# Designing a minibinder for the strands and loops of a mite protein

The surface this binder covers is largely hydrophobic: a patch of isoleucines and leucines on the target's strands, bordered by proline-rich loops. It belongs to an MD-2-related lipid-recognition domain-containing protein from Oppiidae mites, and the sequence here may be just one domain. The binder has 66 residues and two helices.

Target: MYRLMCLAVLVAFVSAKGLPYKDCAHHEVTDFEITGCTTNPCTLHKGSNITVTVEFVANQDSATAELDLIAKIGELELPIPAPDKNACHFMKCPLKKGETHKLVYPATIPAAAPTIEADVTAKLKGEHGDLVCGTVHGDIQD

Starting binder: PPSQEEEEEYYEEMYEIYSSALDAALKAAKDGDDDDEETLKTAKIVAAFAKFMLEQIEEMRRRQQQ

Computed backbone of the complex, before any changes:
């Protein structure tokens, strides 16, 4: 029991790279980074260029990967249209079950965006179900 | 890849969602005589976000048609 606790702690340190987030799938993500973020809540600035980087272990074989974004503001959930939902433009597809894949998604925070806080849930969907799912509390400011 | 018609249907659905959210938020902000400050603040934030998103959706549709 004592040794199992120590191993679990060591695995958590190795697996906890990058920005903290709330997992809503089965812990497929091994590294998660957003430019300008070191904490969750994550503060981003209007007009800035960011890159979202996700390393994950594919839980399925899939020729496709679709990005799905939901914002929650208070009790209201709203779908966010991604500029490009085809995640295969930002990583190598097809995905092979058990292999590590790296998604690198560049984005710009629009200068005209309002100041807002929201929980953002991102899913990556493959042919056979969710590949990853994570929630981060976003805070867009000047 | 999705057809041009499928993409247009997606943007129309998104526009309807955000139009409805805007109408509801504006109504909540107007009818908030006995609402607490947090409820009114949330309604104003949702209205601002929905207005912004409607503008972004319209711009995305125009770019798809070029």
């Amino acid at each position: 029991m004592y040794r199992l606790m120590c191993l679990a702690v060591l695995v958590a340190f190795v697996s906890a790279k990058g920005l903290p987030y709330k997992d809503c799938a089965h812990h497929e993500v091994t590294d998660f980074e957003i430019t300008g973020c070191t904490t969750n809540p994550c503060t981003l600035h209007k007009g800035s260029n960011i890159t979202v980087t996700v390393e994950f272990v594919a839980n399925q074989d899939s020729a496709t990967a679709e990005l799905d974004l939901i914002a929650k503001i208070g009790e209201l959930e709203l779908p966010i249209p991604a500029p490009d939902k085809n995640a295969c433009h930002f990583m190598k597809c097809p995905l092979k079950k058990g292999e590590t894949h790296k998604l690198v998604y560049p984005a710009t925070i629009p200068a005209a965006a309002p100041t807002i806080e929201a929980d953002v849930t991102a899913k990556l969907k493959g042919e056979h179900g969710d590949l990853v799912c994570g929630t981060v509390h976003g805070d867009i400011q000047d | 890849p999705p057809s041009q018609e499928e993409e247009e249907e997606y943007y129309e659905e998104m526009y309807e969602i955000y139009s409805s959210a805007l109408d509801a938020a504006l109504k909540a902000a107007k009818d908030g005589d006995d609402d607490d400050e947090e409820t009114l603040k949330t309604a104003k934030i949702v209205a601002a976000f929905a207005k912004f998103m409607l503008e972004q959706i319209e711009e995305m549709r125009r770019r798809q048609q070029q």

All structures and binding outcomes here are computed, with nothing measured at the bench. Each candidate makes one or two swaps in the working design, the best binder so far, and is compared with it.

## The loop around the target's Pro81

Is binding diminished in the Met14Asn variant? Prediction: yes, diminished. On the first helix, Met14 lies against the target's Pro79 and Pro81, while the shorter Asn reaches only Pro79. Losing Pro81 may be the cost here, despite gains elsewhere, including a salt bridge from binder Lys41 to target Glu117.

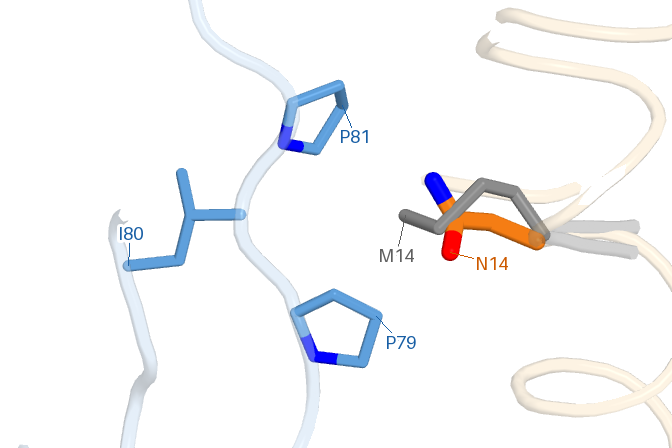
Met14Asn beside target Pro79, Ile80 and Pro81, with the old side chain gray, the new one orange and the target's residues blue. Here and below, any dashes link polar atoms that lie close in one sampled model; the discussion ignores those that don't recur across predictions.

How does Tyr10Trp look for binding? Prediction: unremarkable, with little change. Both residues rest on the target's Pro81 from the first helix. Aromatic faces suit proline rings, and either seems to serve.

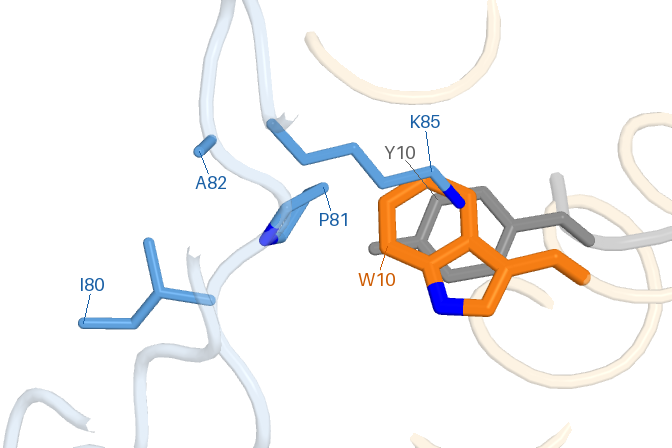
Tyr10Trp near target Ile80, Pro81, Ala82 and Lys85.

If we make Glu37Ser/Gln65Asn, do we lose affinity? Prediction: no, it is roughly kept. Neither second-helix position holds the target before or after, which probably explains the tolerance. The starting binder remains the working design.

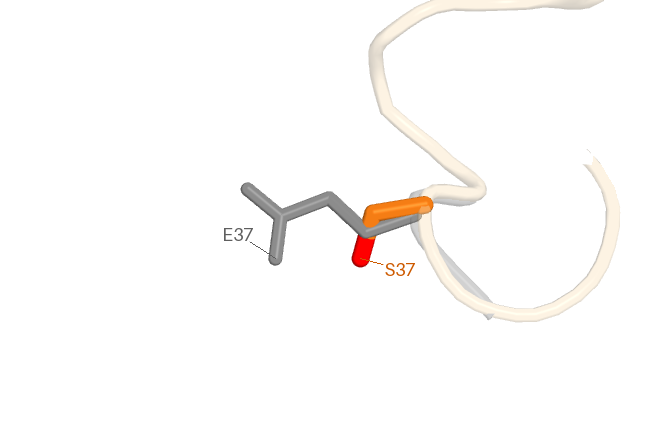
Glu37Ser, with no target residue close enough to draw.

Is binding worse or better with Pro2Asn/Glu7Met? Prediction: better. Neither original residue engages the target, but Asn2, in the binder's opening loop, and Met7, on the first helix, both meet target Lys85. Methionine may suit the hydrocarbon stem of that lysine, though the swaps' contributions cannot be separated. Both enter the working design.

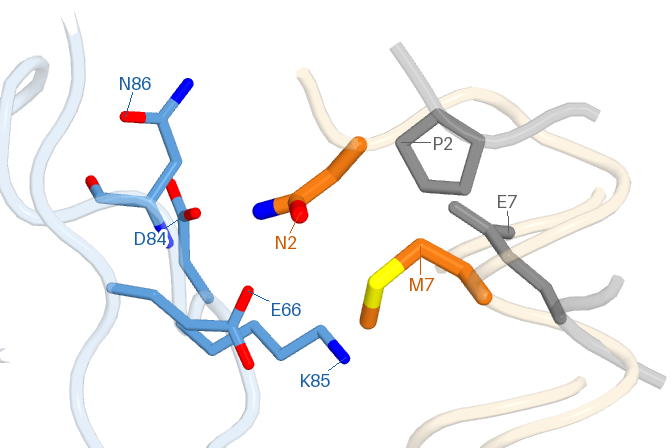
Pro2Asn/Glu7Met near target Glu66, Asp84, Lys85 and Asn86.

Is the Pro1Leu/Tyr11Phe variant a poorer binder than the working design? Prediction: yes, much poorer. Position 1 makes no lasting contact either way. Tyr11 hydrogen-bonds to the backbone of target Pro83, whereas Phe, lacking the hydroxyl, lies against Pro81. That lost bond is a plausible cause, although binder Met7, Val46 and Phe49 also lose contacts.

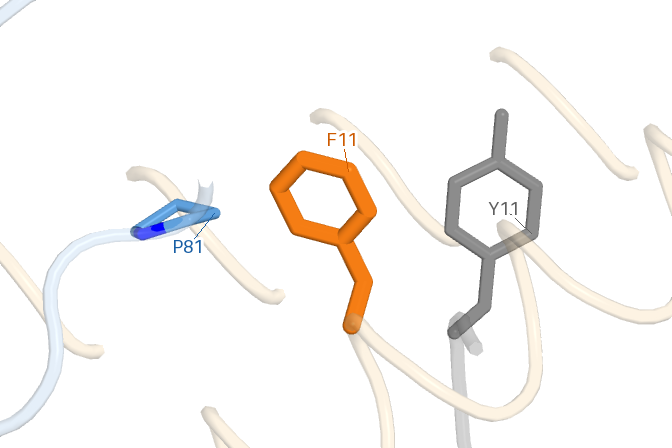
Tyr11Phe beside target Pro81, with the old binder overlaid on the new pose.

Does Asn2Pro/Gln56Phe diminish binding? Prediction: yes, it does. On the second helix, Gln56 only grazes target Pro110, and Phe meets Pro81 and Pro83 instead. Meanwhile, binder positions 2 and 7 both release target Lys85, which may outweigh the new packing. Neither pair of swaps since Pro2Asn/Glu7Met is kept.

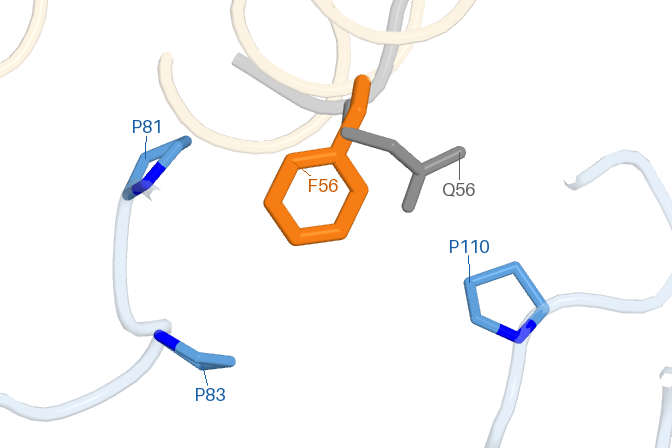
Gln56Phe among target Pro81, Pro83 and Pro110.

## The hydrophobic patch and its bordering loops

What is the outlook for Phe49Leu/Met53Asp? Prediction: poor; binding deteriorates. From the second helix, Phe49 spans the target's Ile73, Leu78, Pro114 and Ile116, but Leu reaches only Ile116. Asp53 retains methionine's contact with target Pro81, placing a charge against a nonpolar ring. Either change could hurt.

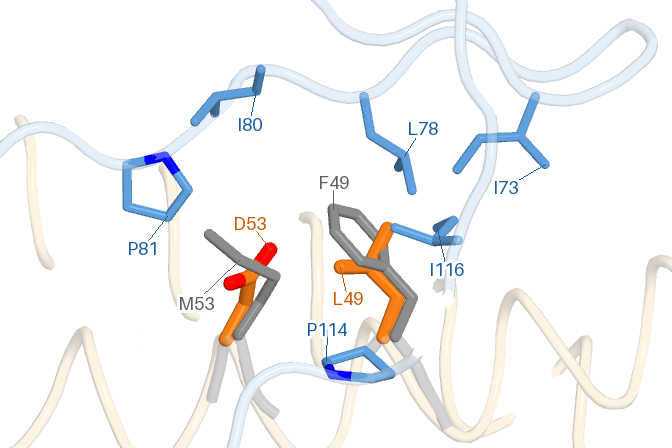
Phe49Leu/Met53Asp facing target Ile73, Leu78, Ile80, Pro81, Pro114 and Ile116.

If we make Phe49Leu/Phe52Asp, does affinity fall? Prediction: yes, sharply, and no reliable bound arrangement emerges. Phe52 ordinarily covers the target's Pro110, Ala112, Ala113 and Pro114. Shrinking one hydrophobic side chain while charging its neighbor probably leaves too little to match this surface.

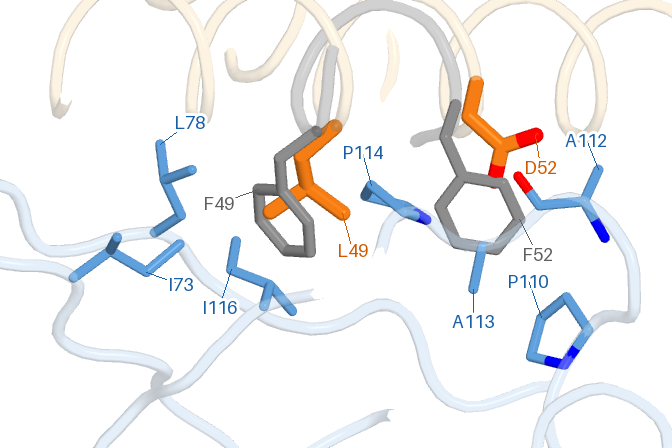
Phe49Leu/Phe52Asp with target Ile73, Leu78, Pro110, Ala112, Ala113, Pro114 and Ile116.

Is binding worse or better with Asn2Ser? Prediction: neither; it is about the same. Ser gives up asparagine's contact with target Lys85, while binder Met7 keeps its own. The contact from position 2 therefore looks dispensable, though Asn stays in the working design.

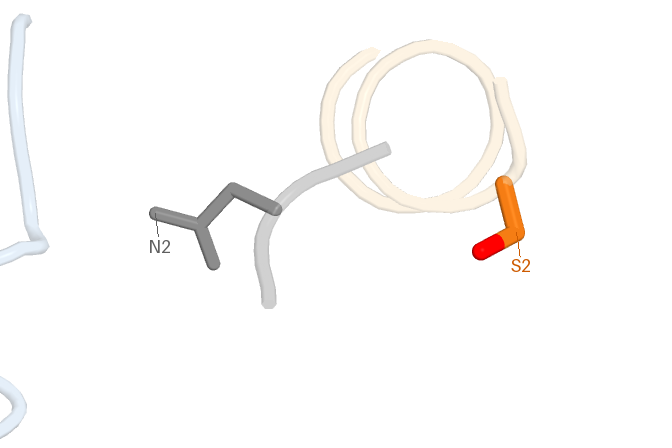
Asn2Ser, with the old binder overlaid on the new pose and no target residue near enough to draw.

Does Met14Asn, now made alongside Asn2 and Met7, give a poorer binder? Prediction: no, a better one. This time Asn keeps target Pro81 and lets go of Pro79, the reverse of its earlier behavior. The contacts do not explain the gain, but the swap's effect evidently depends on the surrounding sequence. Asn14 joins the working design.

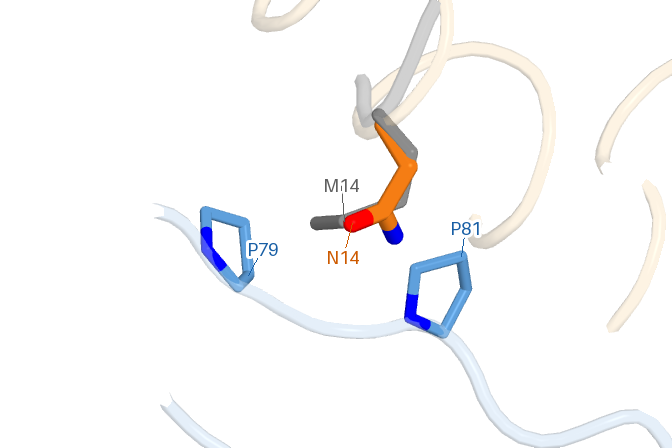
Met14Asn beside target Pro79 and Pro81.

Is binding diminished in the Phe49Ile variant? Prediction: yes, greatly, with no dependable placement on the target. Phe49 bridges the target's Ile73, Leu78 and Ile116. Isoleucine is also hydrophobic, so this lone swap suggests that the ring's reach and flat shape matter.

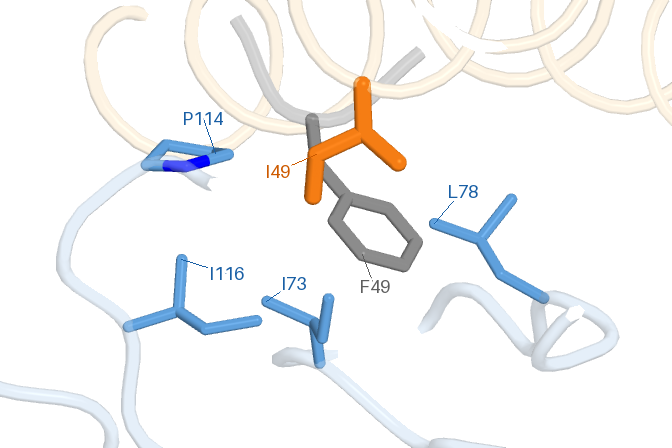
Phe49Ile facing target Ile73, Leu78, Pro114 and Ile116.

How does Gln56Lys look for binding? Prediction: very poor. Gln56 rests against target Pro110, and Lys finds no stable partner. Binder Asn2 and Met7 also lose target Lys85, and Tyr11 loses its backbone bond. A charge beside this nonpolar loop may unsettle the wider interface, so Gln56 stays.

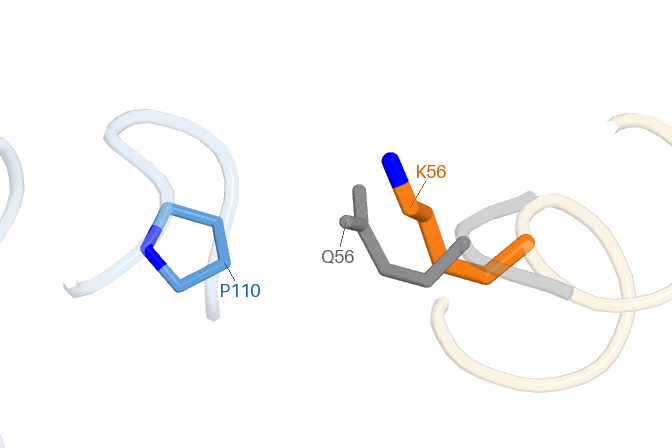
Gln56Lys beside target Pro110.

## The binder's tip and helix flanks

If we make Pro1Ser/Ala50Ser, do we lose affinity? Prediction: no, we gain it. Ser1 drops proline's contact with target Thr64, and position 50, on the second helix, has no lasting target contact either way. The contacts leave this result unexplained. Both serines are carried forward.

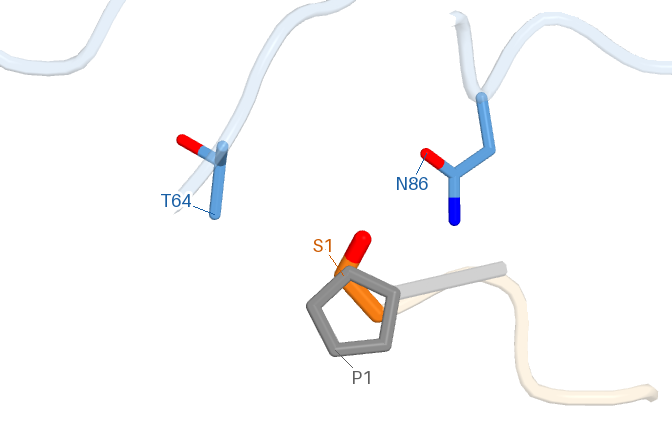
Pro1Ser near target Thr64 and Asn86.

Is binding worse or better with Tyr18Leu/Val46Ile? Prediction: far worse. On the first helix, Tyr18 touches target Leu78 and Pro79 and hydrogen-bonds to the Pro79 backbone; Leu keeps only Leu78. On the second, Ile46 adds target Ile73 to valine's contact with Leu76. The binder shifts, and its Asn2, Met7 and Tyr10 lose contacts along the target's Ala82 to Asn86. That movement may matter more than either local change.

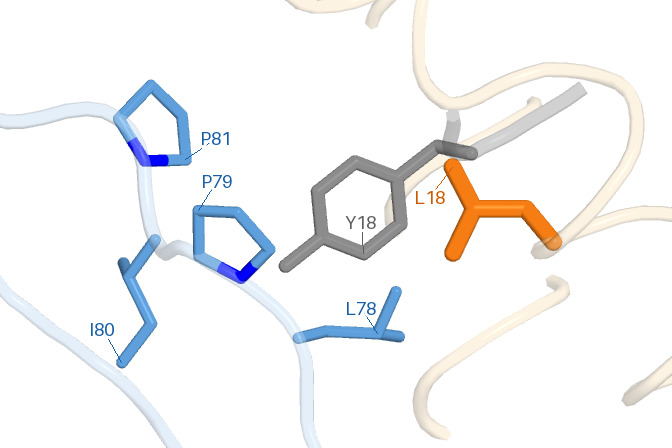
Tyr18Leu beside target Leu78, Pro79, Ile80 and Pro81.

Is the Asn2Phe/Val46Ile variant a poorer binder than the working design? Prediction: yes, poorer. Asn2 now hydrogen-bonds to target Asp84 and touches Asn86. Phe loses the bond and lies among Glu66, Lys85 and Asn86, polar company for a nonpolar ring. Ile46 touches target Leu76 just as valine does. Having appeared in both recent setbacks, it is suspect, but it is never tested alone.

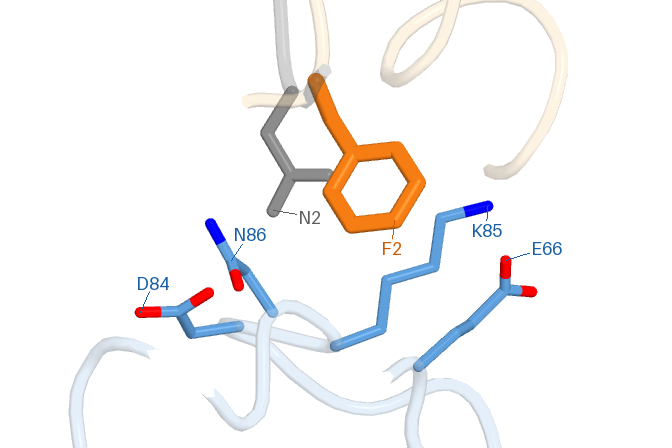
Asn2Phe among target Glu66, Asp84, Lys85 and Asn86.

Does Ile45Trp/Met60Gln diminish binding? Prediction: yes, severely. Both positions lie on the second helix. Trp45 extends isoleucine's contact with target Ile116 to Ile73 and Glu117, while Gln60 abandons methionine's hold on Ala82 and Pro83. Binder Asn2, Met7 and Tyr10 lose loop contacts too. Extra bulk at the strands seems not to compensate for a loosened loop, and the working design stands.

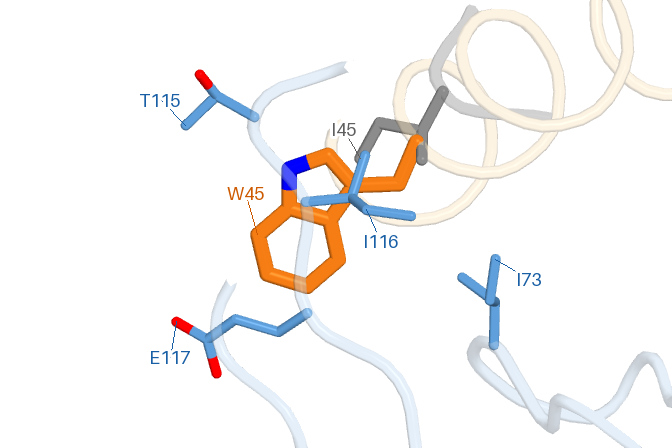
Ile45Trp near target Ile73, Thr115, Ile116 and Glu117.

How does Ser20Asn/Glu55Gly look for binding? Prediction: essentially unchanged. These positions, one on each helix, make no lasting target contact in either form. Glycine can weaken a helix, but no cost is apparent here. The pair is not adopted.

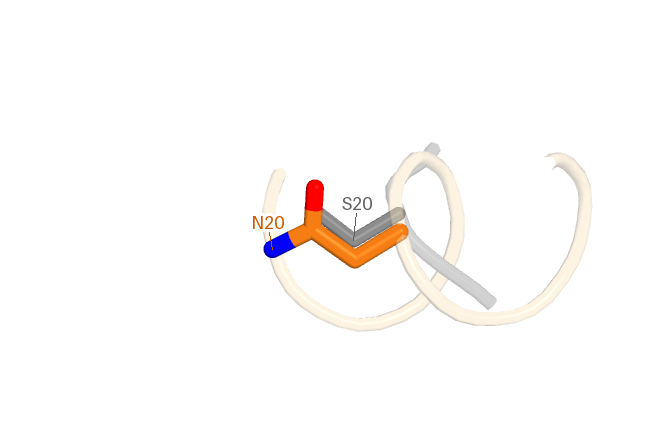
Ser20Asn, with no target residue within drawing range.

## The aromatic rim

If we make Phe52Val, do we lose affinity? Prediction: no, it holds about level. Val still meets target Pro110, Ala112 and Ala113, and binder Ala48 picks up the vacated Pro114. A smaller hydrophobic residue appears sufficient, though without an improvement Phe52 stays.

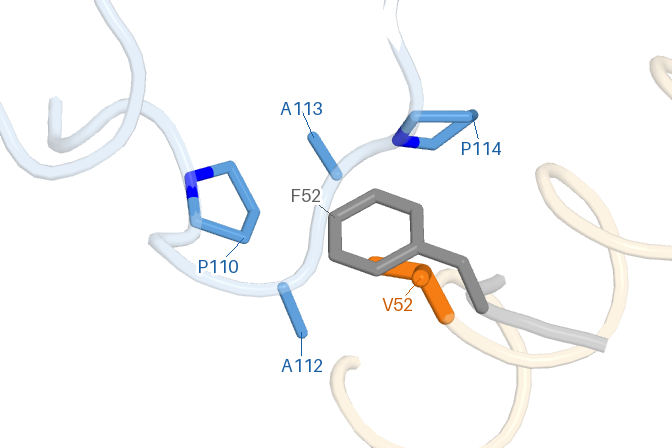
Phe52Val beside target Pro110, Ala112, Ala113 and Pro114.

Is binding worse or better with Tyr18Leu alone? Prediction: neither, to any clear degree. Leu loses target Leu78 and the backbone hydrogen bond, but sits against Pro79 and Pro81. The bond thus looks optional, and the earlier large drop probably involves Val46Ile or the combination. Tyr18 is retained.

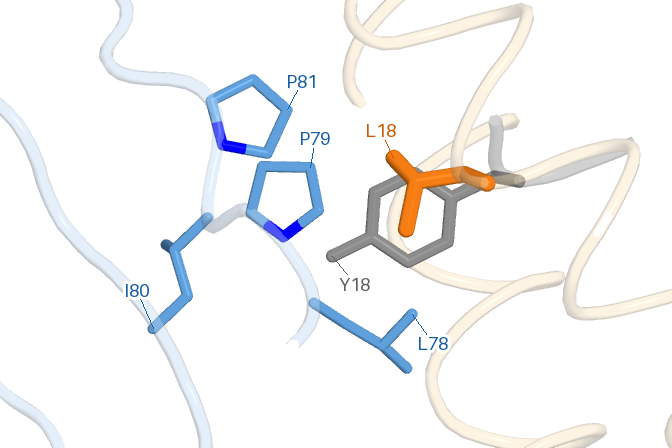
Tyr18Leu near target Leu78, Pro79, Ile80 and Pro81.

## The whole interface

The best design carries Pro1Ser/Pro2Asn/Glu7Met/Met14Asn/Ala50Ser. It is predicted to bind far better than the starting binder, with a confidently modelled interface.

Final binder: SNSQEEMEEYYEENYEIYSSALDAALKAAKDGDDDDEETLKTAKIVAAFSKFMLEQIEEMRRRQQQ

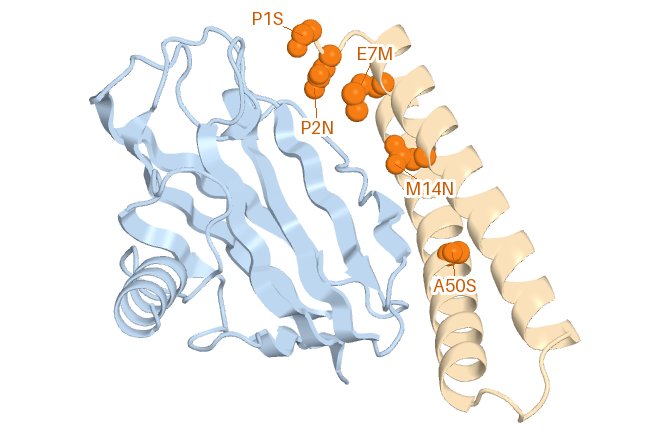
The final complex, with the target pale blue, the binder pale orange and side chains that differ from the start as orange spheres.

At the target's hydrophobic strands, the predictions favor a broad aromatic ring at binder position 49, flanked by Ile45 and Val46. Enlarging those neighbors fares badly, though only in paired swaps. Binder positions 18 and 52 are more forgiving, each accepting a smaller hydrophobic side chain.

Along the target's loop from Pro79 to Asn86, the predictions favor an aromatic at binder position 10, Tyr11 with its backbone hydrogen bond, and nonpolar contacts from Met53, Ile57 and Met60. They also favor a small polar residue at position 2 and Met7 against target Lys85, a contact missing from many of the weaker candidates. Asn14 is favored only once Asn2 and Met7 are present, and the serines at 1 and 50 help as a pair for reasons the contacts do not reveal.

Above all, the predictions argue against shrinking binder Phe49 or replacing Gln56 with lysine. Less directly, they discourage aspartate at binder positions 52 and 53, and any swap that gains local packing while loosening the hold on the target's proline-rich loop.